# Reading a nanobody interface, step by step

The starting design is a nanobody modelled against the vertebrate protein Si:ch211-212d10.2. It sits against the target's strands, a short helix and nearby loops, using its framework as well as its CDR loops.

Target: MACGPREDGNRAEWRLLGPLPELSRRQCRLVHSSAGRGADVCLFHVDGTFYAMDARCSHAGGPIYEGDIEEADGALKVYCPWHYYDFDLRTGLSDVGLQQQVYEVKVEEDMVYVKHSSKLSLTPFKTS

Starting design: EVQLVESGGGLVQAGGSLRLSCVASGITISNLLLAWYRQPPGNERDWVATIYKKKLFYADSVKGRFTVSRDNAKNTLYLQMNSLEPEDTATYYCWDGDDNIWGQGTLVTVSS

The predicted pose of the binder on its target:
């Protein structure tokens, strides 16, 4: 099936996360999704560039937001801590063909946005 | 010495309102990147609202309920909080993004 907005009409929108100077202070952050923990996002900041991908490893659900970031062969990769697969921060692709969903990030007026179909927050959403 | 001092926090019932103040000294705030953050119990600091130049920015969770503003004559940043919910319970901090200076925080508790 093609990757895209959910069939119920939810569309990806630019989700404002906050001011660039504060968000640049950590290399990796867990960003919570209103759609539940399975839709949480990692926000990376490396050398002035932001990247975003699903927070759970596509192999077995490991916590990508706890992974190490390494440069290999001219590409930045995050290293899942469970089974040590590397995922390219720009494309989400691993050398073995696993794929992490990646999301567009933009910076406008010193504010950082991620394009996502759910609301996003640095603080967990209330669960019912 | 540059200082930011928050005040106006307290205990309020759900649905109520509070106005927080952040008084700056040792620096003129009129053109700075200024923001309010909050730290709920047991959680990390979370962005709430920003005022920069002529523009106002709000986190999705507070849009339509909170208003950030600045009074240059009093060198003070404000956060008007309306329709408060228990999830708004946190220590609120003002932040000077140009100098990376934080206030000491003011506690807001919203009871149901």
């Amino acid at each position: 099936m093609a990757c895209g907005p959910r069939e119920d009409g939810n569309r990806a929108e630019w989700r404002l996360l906050g001011p660039l100077p504060e968000l640049s202070r950590r290399q990796c952050r867990l960003v919570h999704s209103s759609a539940g923990r399975g839709a949480d996002v990692c926000l990376f900041h490396v050398d002035g560039t932001f990247y975003a991908m699903d927070a759970r490893c596509s192999h077995a659900g490991g916590p990508i937001y706890e992974g190490d970031i390494e440069e290999a062969d001219g590409a930045l990769k995050v290293y899942c801590p469970w089974h040590y697969y590397d995922f390219d921060l720009r494309t989400g692709l691993s050398d073995v063909g696993l794929q992490q969903q990646v999301y567009e990030v933009k910076v406008e007026e010193d504010m950082v946005y991620v394009k996502h179909s759910s609301k996003l927050s640095l603080t967990p959403f209330k669960t019912s | 010495e540059v200082q930011l001092v928050e005040s106006g926090g307290g205990l309020v019932q759900a649905g109520g309102s509070l106005r927080l103040s952040c008084v700056a000294s040792g620096i003129t705030i009129s053109n700075l990147l200024l923001a309010w953050y909050r730290q709920p119990p047991g959680n990390e600091r979370d962005w709430v609202a920003t005022i920069y130049k002529k523009k106002l920015f709000y986190a999705d969770s507070v849009k339509g309920r909170f208003t950030v503003s600045r009074d240059n004559a009093k060198n003070t940043l404000y956060l008007q909080m309306n329709s408060l919910e228990p999830e708004d319970t946190a220590t609120y901090y003002c932040w000077d993004g140009d100098d990376n200076i934080w206030g000491q925080g003011t506690l807001v508790t919203v009871s149901s």

Numbering is sequential along each chain, rather than by an antibody scheme. Binder Trp47 and Phe57 cover a hydrophobic patch around target Leu16 and Met111, while binder Trp95 lies against target Pro19, Pro21 and Glu22. Binder Glu44, Lys55 and Glu87 form salt bridges with target Arg26, Glu109 and Lys126, respectively.

Every structure and effect described here comes from computational prediction, not from measurement. Each step makes substitutions in the binder and is compared with the parent sequence, the best design up to that point.

## Step 1

What happens on changing tyrosine 52 to lysine in CDR2?

Prediction: The substitution is predicted to be beneficial, and this becomes the parent sequence. Tyrosine only grazes target Glu109 and Asp110, whereas lysine forms a salt bridge with Asp110. A positive charge seems to suit this acidic loop, even though binder Asp46 loses contact with target Leu122.

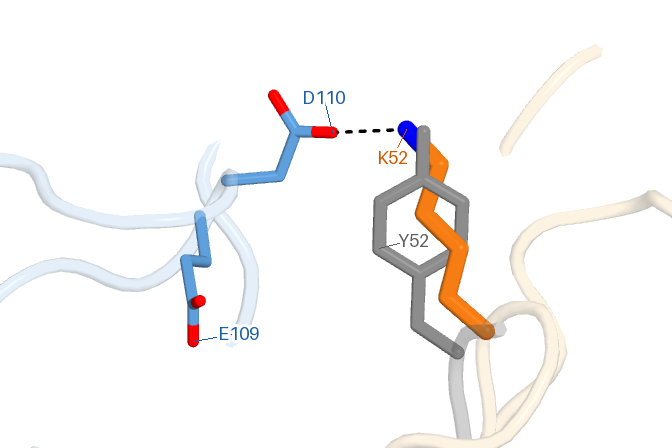
Tyrosine 52 (gray) to lysine (orange), with target Glu109 and Asp110 (blue). Only one of the repeated predictions is pictured each time, with dashes for its possible hydrogen bonds; the text counts only contacts that most of the models share.

## Step 2

How does phenylalanine 57 to lysine, also in CDR2, fare?

Prediction: Predicted affinity falls, so the parent sequence stays. Phenylalanine rests against target Leu16, Glu109 and Met111. Lysine still meets Leu16 and Met111, and adds a salt bridge to Glu109 and a hydrogen bond to target Tyr113. These bonds apparently cannot make up for a broad aromatic face.

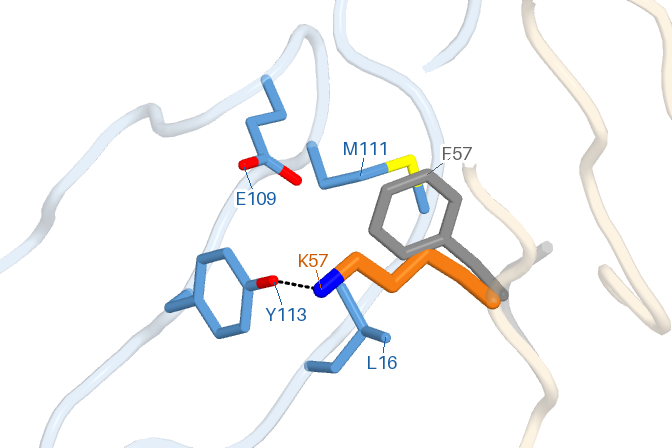
Phenylalanine 57 to lysine, with target Leu16, Glu109, Met111 and Tyr113.

## Step 3

What is the effect of tyrosine 58 to phenylalanine in CDR2?

Prediction: It is predicted to be neutral and is not kept. Either ring only brushes target Leu16, so the hydroxyl probably contributes little.

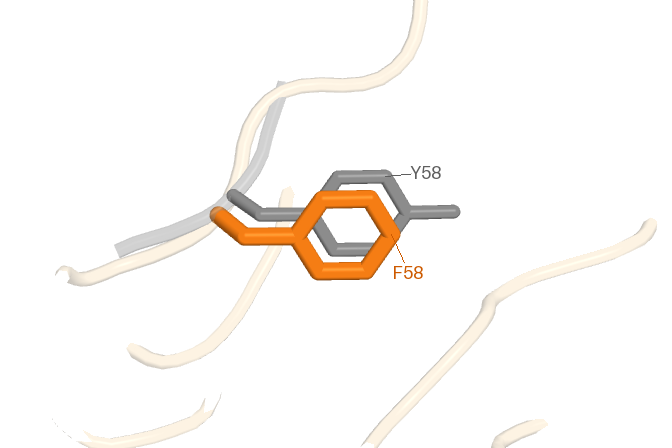
Tyrosine 58 to phenylalanine, with no target residue close enough to draw.

## Step 4

What follows from threonine 50 to asparagine and lysine 52 to arginine in CDR2, with asparagine 100 to glutamine in CDR3?

Prediction: The design is predicted to bind more weakly and is dropped. Position 50 still touches target Met111, and arginine preserves the bridge to target Asp110. Glutamine keeps the contact with target Arg25 and adds a hydrogen bond to it. These contacts do not explain the decline.

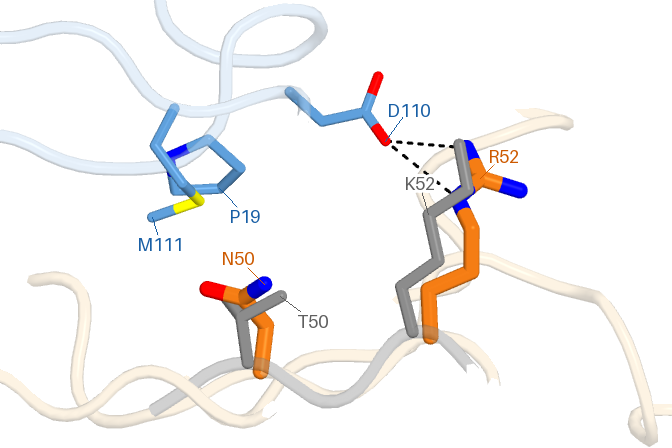
Threonine 50 to asparagine and lysine 52 to arginine, with target Pro19, Asp110 and Met111.

## Step 5

What about lysine 52 to tyrosine and leucine 56 to isoleucine in CDR2, plus aspartate 99 to asparagine in CDR3?

Prediction: Predicted affinity decreases sharply, and the parent sequence stands. Positions 56 and 99 make no lasting target contact before or after. Tyrosine gives up the salt bridge to target Asp110, a likely contributor given step 1, though the other substitutions may share the cost.

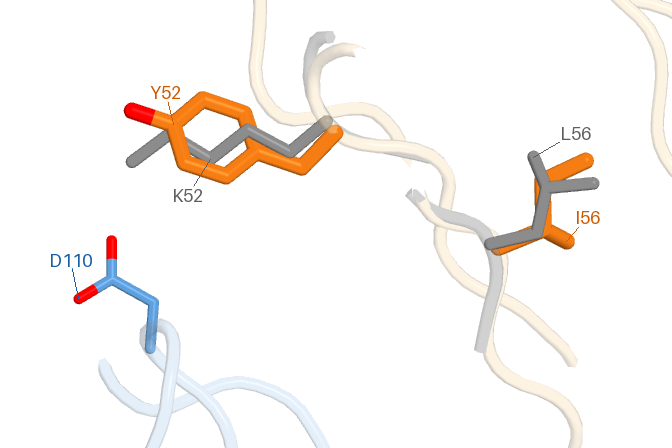
Lysine 52 to tyrosine and leucine 56 to isoleucine, with target Asp110.

## Step 6

What does tryptophan 95 to leucine do in CDR3?

Prediction: It is predicted to be strongly deleterious and is discarded. Tryptophan spans target Pro19, Pro21 and Glu22, but leucine reaches only Glu22. Proline rings stack well against aromatic faces, and a new contact between binder Leu33 and target Pro19 seems a poor replacement.

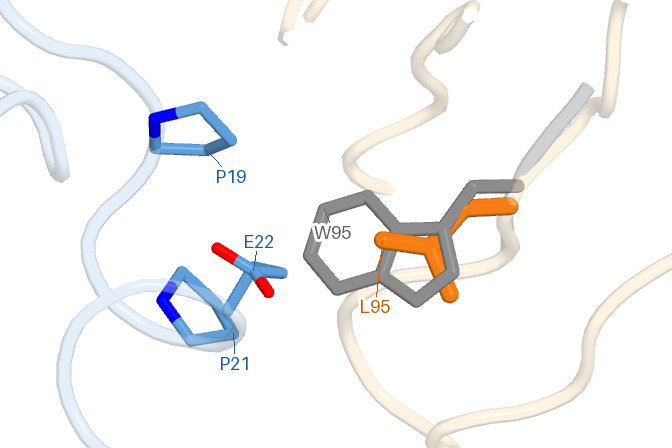
Tryptophan 95 to leucine, with target Pro19, Pro21 and Glu22.

## Step 7

How do lysine 55 to valine and tyrosine 58 to arginine in CDR2 combine with asparagine 100 to leucine in CDR3?

Prediction: Predicted affinity falls steeply, so none is kept. Valine loses the salt bridge to target Glu109, and leucine only skims target Pro21 and Arg25, where asparagine sat against Arg25. Position 58 remains marginal to target Leu16. Replacing polar side chains beside charged partners plausibly hurts, but no substitution is isolated.

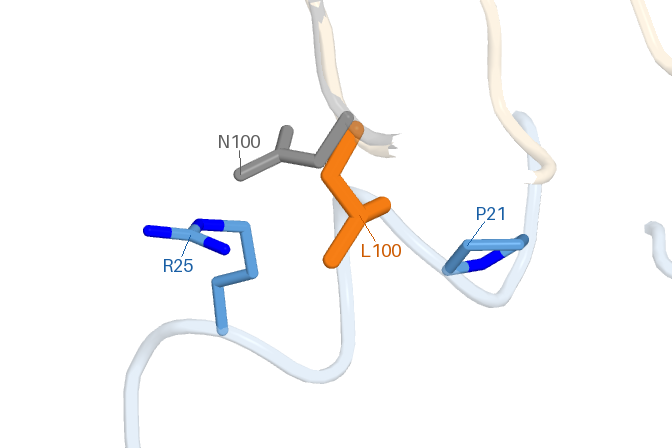
Asparagine 100 to leucine, with target Pro21 and Arg25.

## Step 8

What comes of phenylalanine 57 to leucine in CDR2?

Prediction: This design is predicted to bind much more weakly and is set aside. Leucine keeps target Leu16 and Met111 but loses Glu109, and binder Trp47 loses target Leu17. Hydrophobicity alone seems insufficient without the ring's size and shape.

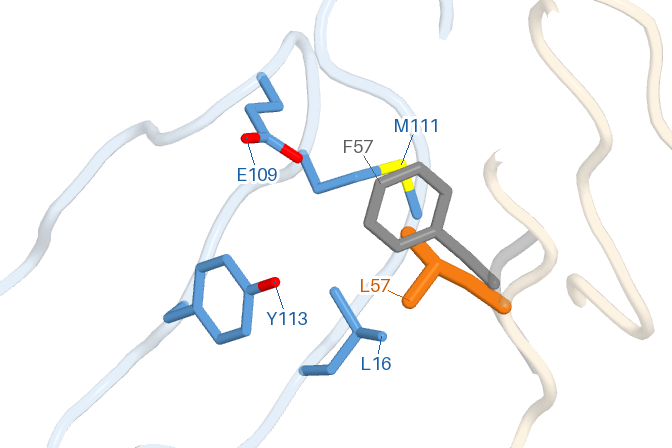
Phenylalanine 57 to leucine, with target Leu16, Glu109, Met111 and Tyr113.

## Step 9

What happens with leucine 32 to aspartate and leucine 33 to glutamine in CDR1, alongside lysine 52 to tyrosine in CDR2?

Prediction: The set is predicted to be highly deleterious and is dropped. In the parent sequence, Leu32 has no stable target contact, Leu33 touches target Pro21, and Lys52 pairs with target Asp110. The variant cannot be placed reliably, so its contacts are unknown. Losing both a nonpolar contact and a charge pair may contribute.

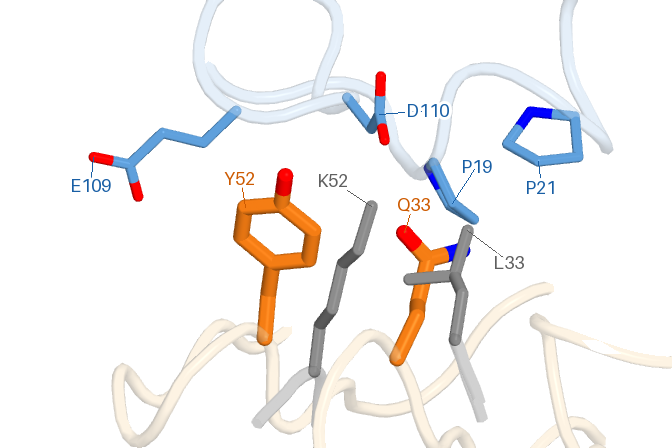
Lysine 52 to tyrosine and leucine 33 to glutamine, with target Pro19, Pro21, Glu109 and Asp110.

## Step 10

What about leucine 33 to methionine in CDR1, lysine 54 to glutamate in CDR2 and aspartate 99 to asparagine in CDR3?

Prediction: Predicted affinity rises, and all three enter the parent sequence. Leucine touches only target Pro21, while the longer, flexible methionine also reaches Pro19 and Asp110. Positions 54 and 99 have no consistent target contact in either form. Fuller packing is a plausible explanation, but methionine cannot be credited separately.

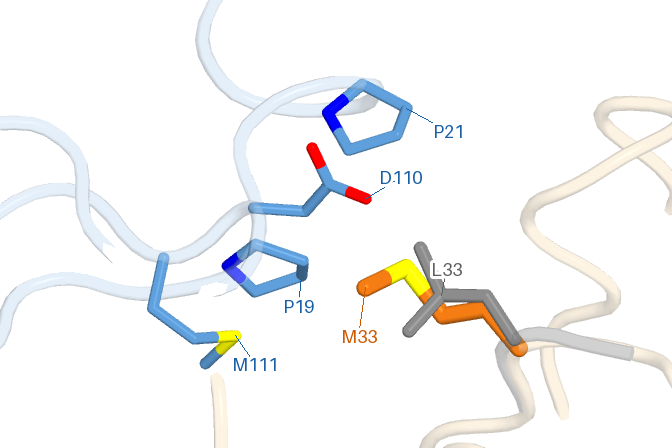
Leucine 33 to methionine, with target Pro19, Pro21, Asp110 and Met111.

## Step 11

How does the design respond to tyrosine 58 to valine in CDR2, with tryptophan 95 to phenylalanine and glycine 97 to serine in CDR3?

Prediction: Predicted affinity decreases greatly, leaving the parent sequence unchanged. Position 58 still just grazes target Leu16. Phenylalanine holds none of tryptophan's contacts, and serine loses glycine's faint touch on target Pro21. Binder Met33 also leaves both target prolines, and binder Tyr37 leaves Pro19, suggesting that the substitutions together unsettle this patch.

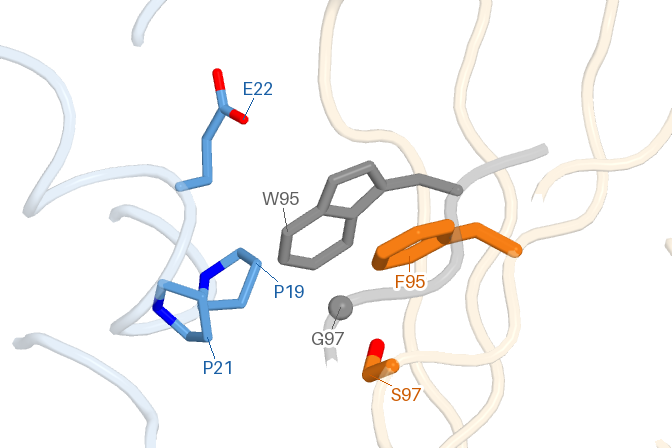
Tryptophan 95 to phenylalanine and glycine 97 to serine, with target Pro19, Pro21 and Glu22.

## Step 12

What does glycine 97 to arginine do in CDR3?

Prediction: It is predicted to be severely deleterious and is not retained. Glycine lies at the edge of target Pro21, while the arginine variant has no dependable modelled placement. The loop may need glycine's small size or backbone flexibility.

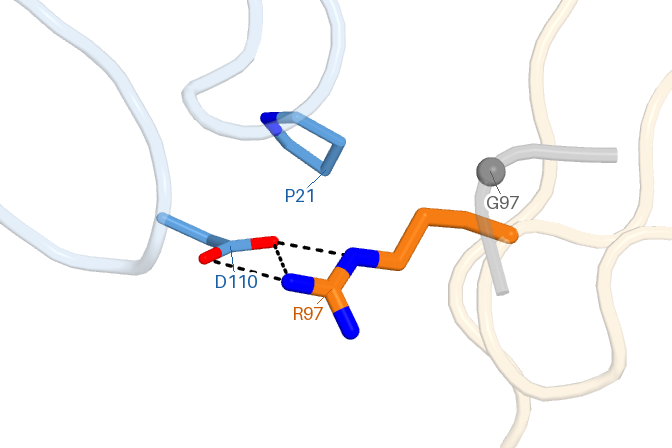
Glycine 97 to arginine, with target Pro21 and Asp110.

## Step 13

How does methionine 33 to tryptophan in CDR1 fare?

Prediction: Predicted affinity falls markedly, so methionine stays. Tryptophan meets the same target residues, Pro19, Pro21 and Asp110. However, binder Trp47 loses target Leu17 and binder Asn100 loses target Arg25, as though the rigid bulk shifts the interface.

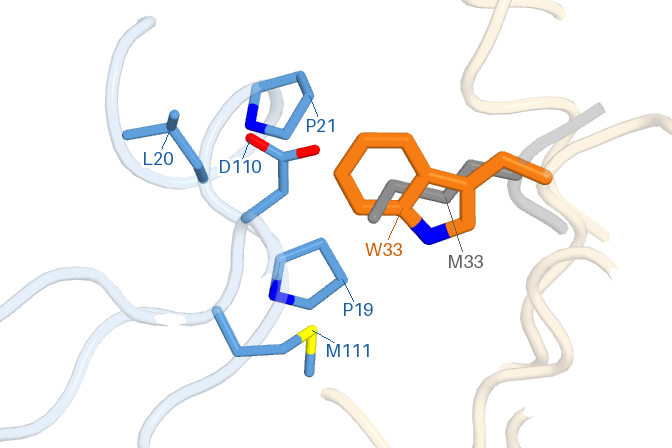
Methionine 33 to tryptophan, with target Pro19, Leu20, Pro21, Asp110 and Met111.

## Step 14

What follows from phenylalanine 57 to valine in CDR2, with glycine 97 to serine and asparagine 100 to isoleucine in CDR3?

Prediction: The design is predicted to bind far more weakly and is discarded. The original residues meet the target's Leu16 patch, the edge of Pro21, and Arg25, respectively. The new arrangement is too uncertain to read contacts from, so the cause cannot be assigned.

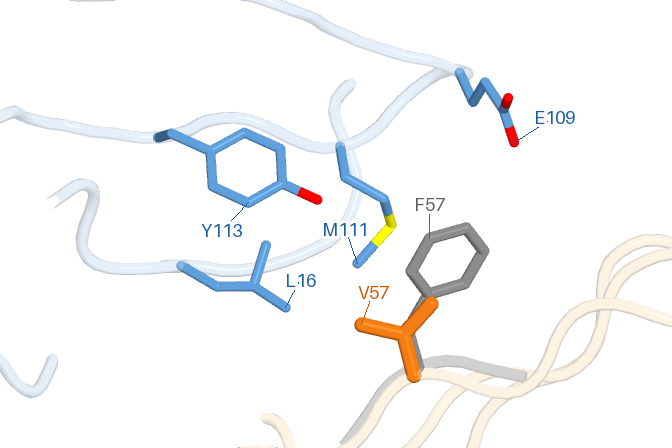
Phenylalanine 57 to valine, with target Leu16, Glu109, Met111 and Tyr113.

## Step 15

What does tryptophan 95 to leucine in CDR3 do in the current parent sequence?

Prediction: It is again predicted to be strongly deleterious, and tryptophan stays. This time leucine holds none of target Pro19, Pro21 and Glu22. Having methionine at binder position 33 apparently cannot offset the missing ring.

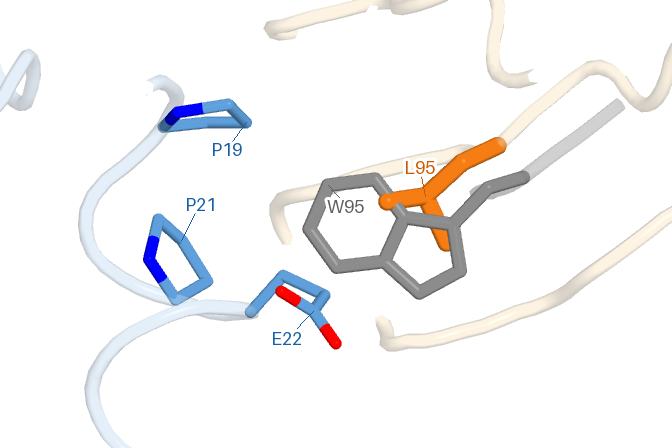
Tryptophan 95 to leucine, with target Pro19, Pro21 and Glu22.

## Step 16

What is the effect of asparagine 31 to aspartate in CDR1?

Prediction: Predicted affinity is essentially unchanged, and the parent sequence stays. Neither side chain engages the target consistently. A hydrogen bond appears between binder Asn100 and target Arg25, without evident benefit.

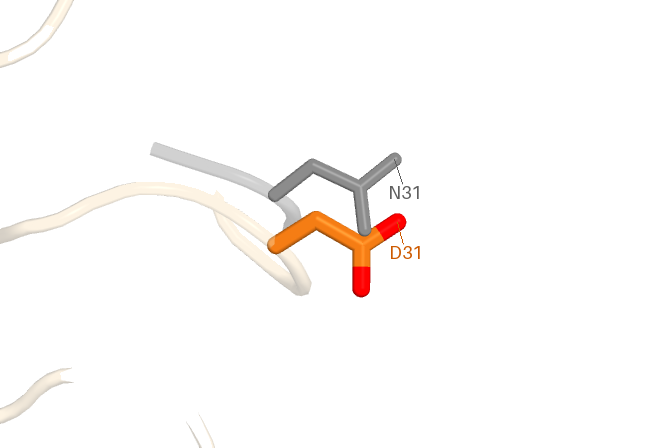
Asparagine 31 to aspartate, with no target residue close enough to draw.

## Step 17

What comes of phenylalanine 57 to proline in CDR2?

Prediction: Predicted affinity decreases substantially, so it is dropped. Proline retains target Met111 but loses Leu16 and Glu109, and binder Thr50 loses Met111. Proline covers less surface and may also distort the backbone.

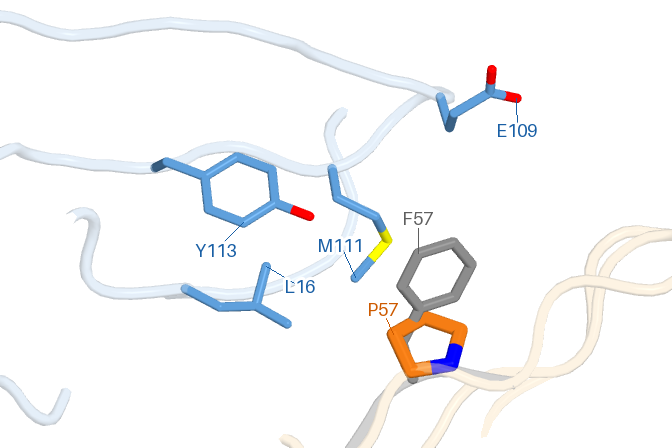
Phenylalanine 57 to proline, with target Leu16, Glu109, Met111 and Tyr113.

## Step 18

How does phenylalanine 57 to leucine in CDR2 fare in the current parent sequence?

Prediction: Once more, the design is predicted to bind much more weakly and is not kept. Leucine reaches only target Met111, which binder Thr50 no longer touches. A hydrogen bond gained between binder Asn100 and target Arg25 does not appear to offset the lost packing.

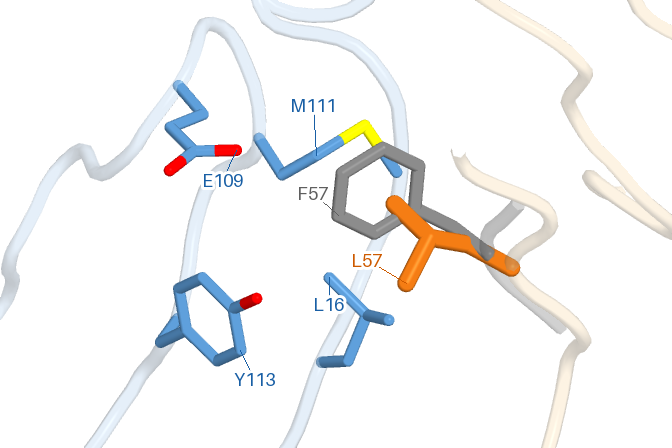
Phenylalanine 57 to leucine, with target Leu16, Glu109, Met111 and Tyr113.

## Step 19

What happens on changing serine 30 to glutamate in CDR1?

Prediction: The substitution is predicted to be neutral and is not adopted. Neither residue settles against the target, so the added charge probably has no partner there.

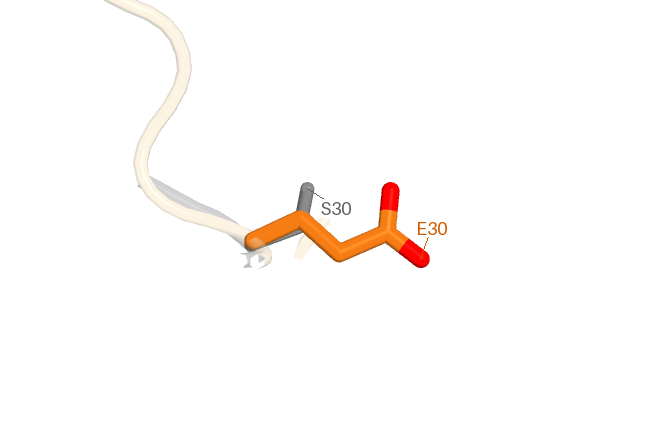
Serine 30 to glutamate, with no target residue close enough to draw.

## The final design

The best design comes from step 10 and carries Met33, Lys52, Glu54 and Asn99. It is predicted to bind far more tightly than the start, with a confidently modelled interface.

Final design: EVQLVESGGGLVQAGGSLRLSCVASGITISNLMLAWYRQPPGNERDWVATIKKEKLFYADSVKGRFTVSRDNAKNTLYLQMNSLEPEDTATYYCWDGDNNIWGQGTLVTVSS

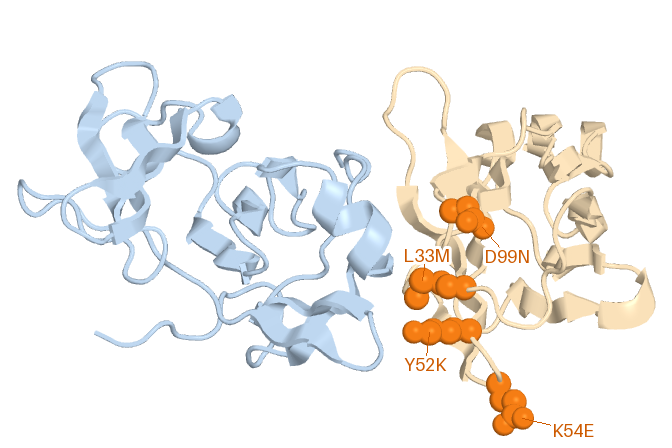
The final complex, with the target pale blue, the binder pale orange and side chains that differ from the start as orange spheres.

## What this target wants

The predictions favor two aromatic anchors on the binder: Trp95 against target Pro19 and Pro21, and Phe57 over target Leu16 and Met111. They also favor Lys52 beside target Asp110. With less direct support, they favor flexible, nonpolar Met33 near the prolines, Lys55 beside target Glu109 and Asn100 beside target Arg25. Framework residues Tyr37, Glu44, Asp46, Trp47, Glu87 and Trp102 supply further contacts but are never varied.

The predictions argue against shrinking either anchor, adding tryptophan's bulk at binder position 33, or replacing binder Gly97 with arginine. Extra polar bonds do not rescue the loss of Phe57, and added negative charge at binder position 30 or 31 makes little predicted difference.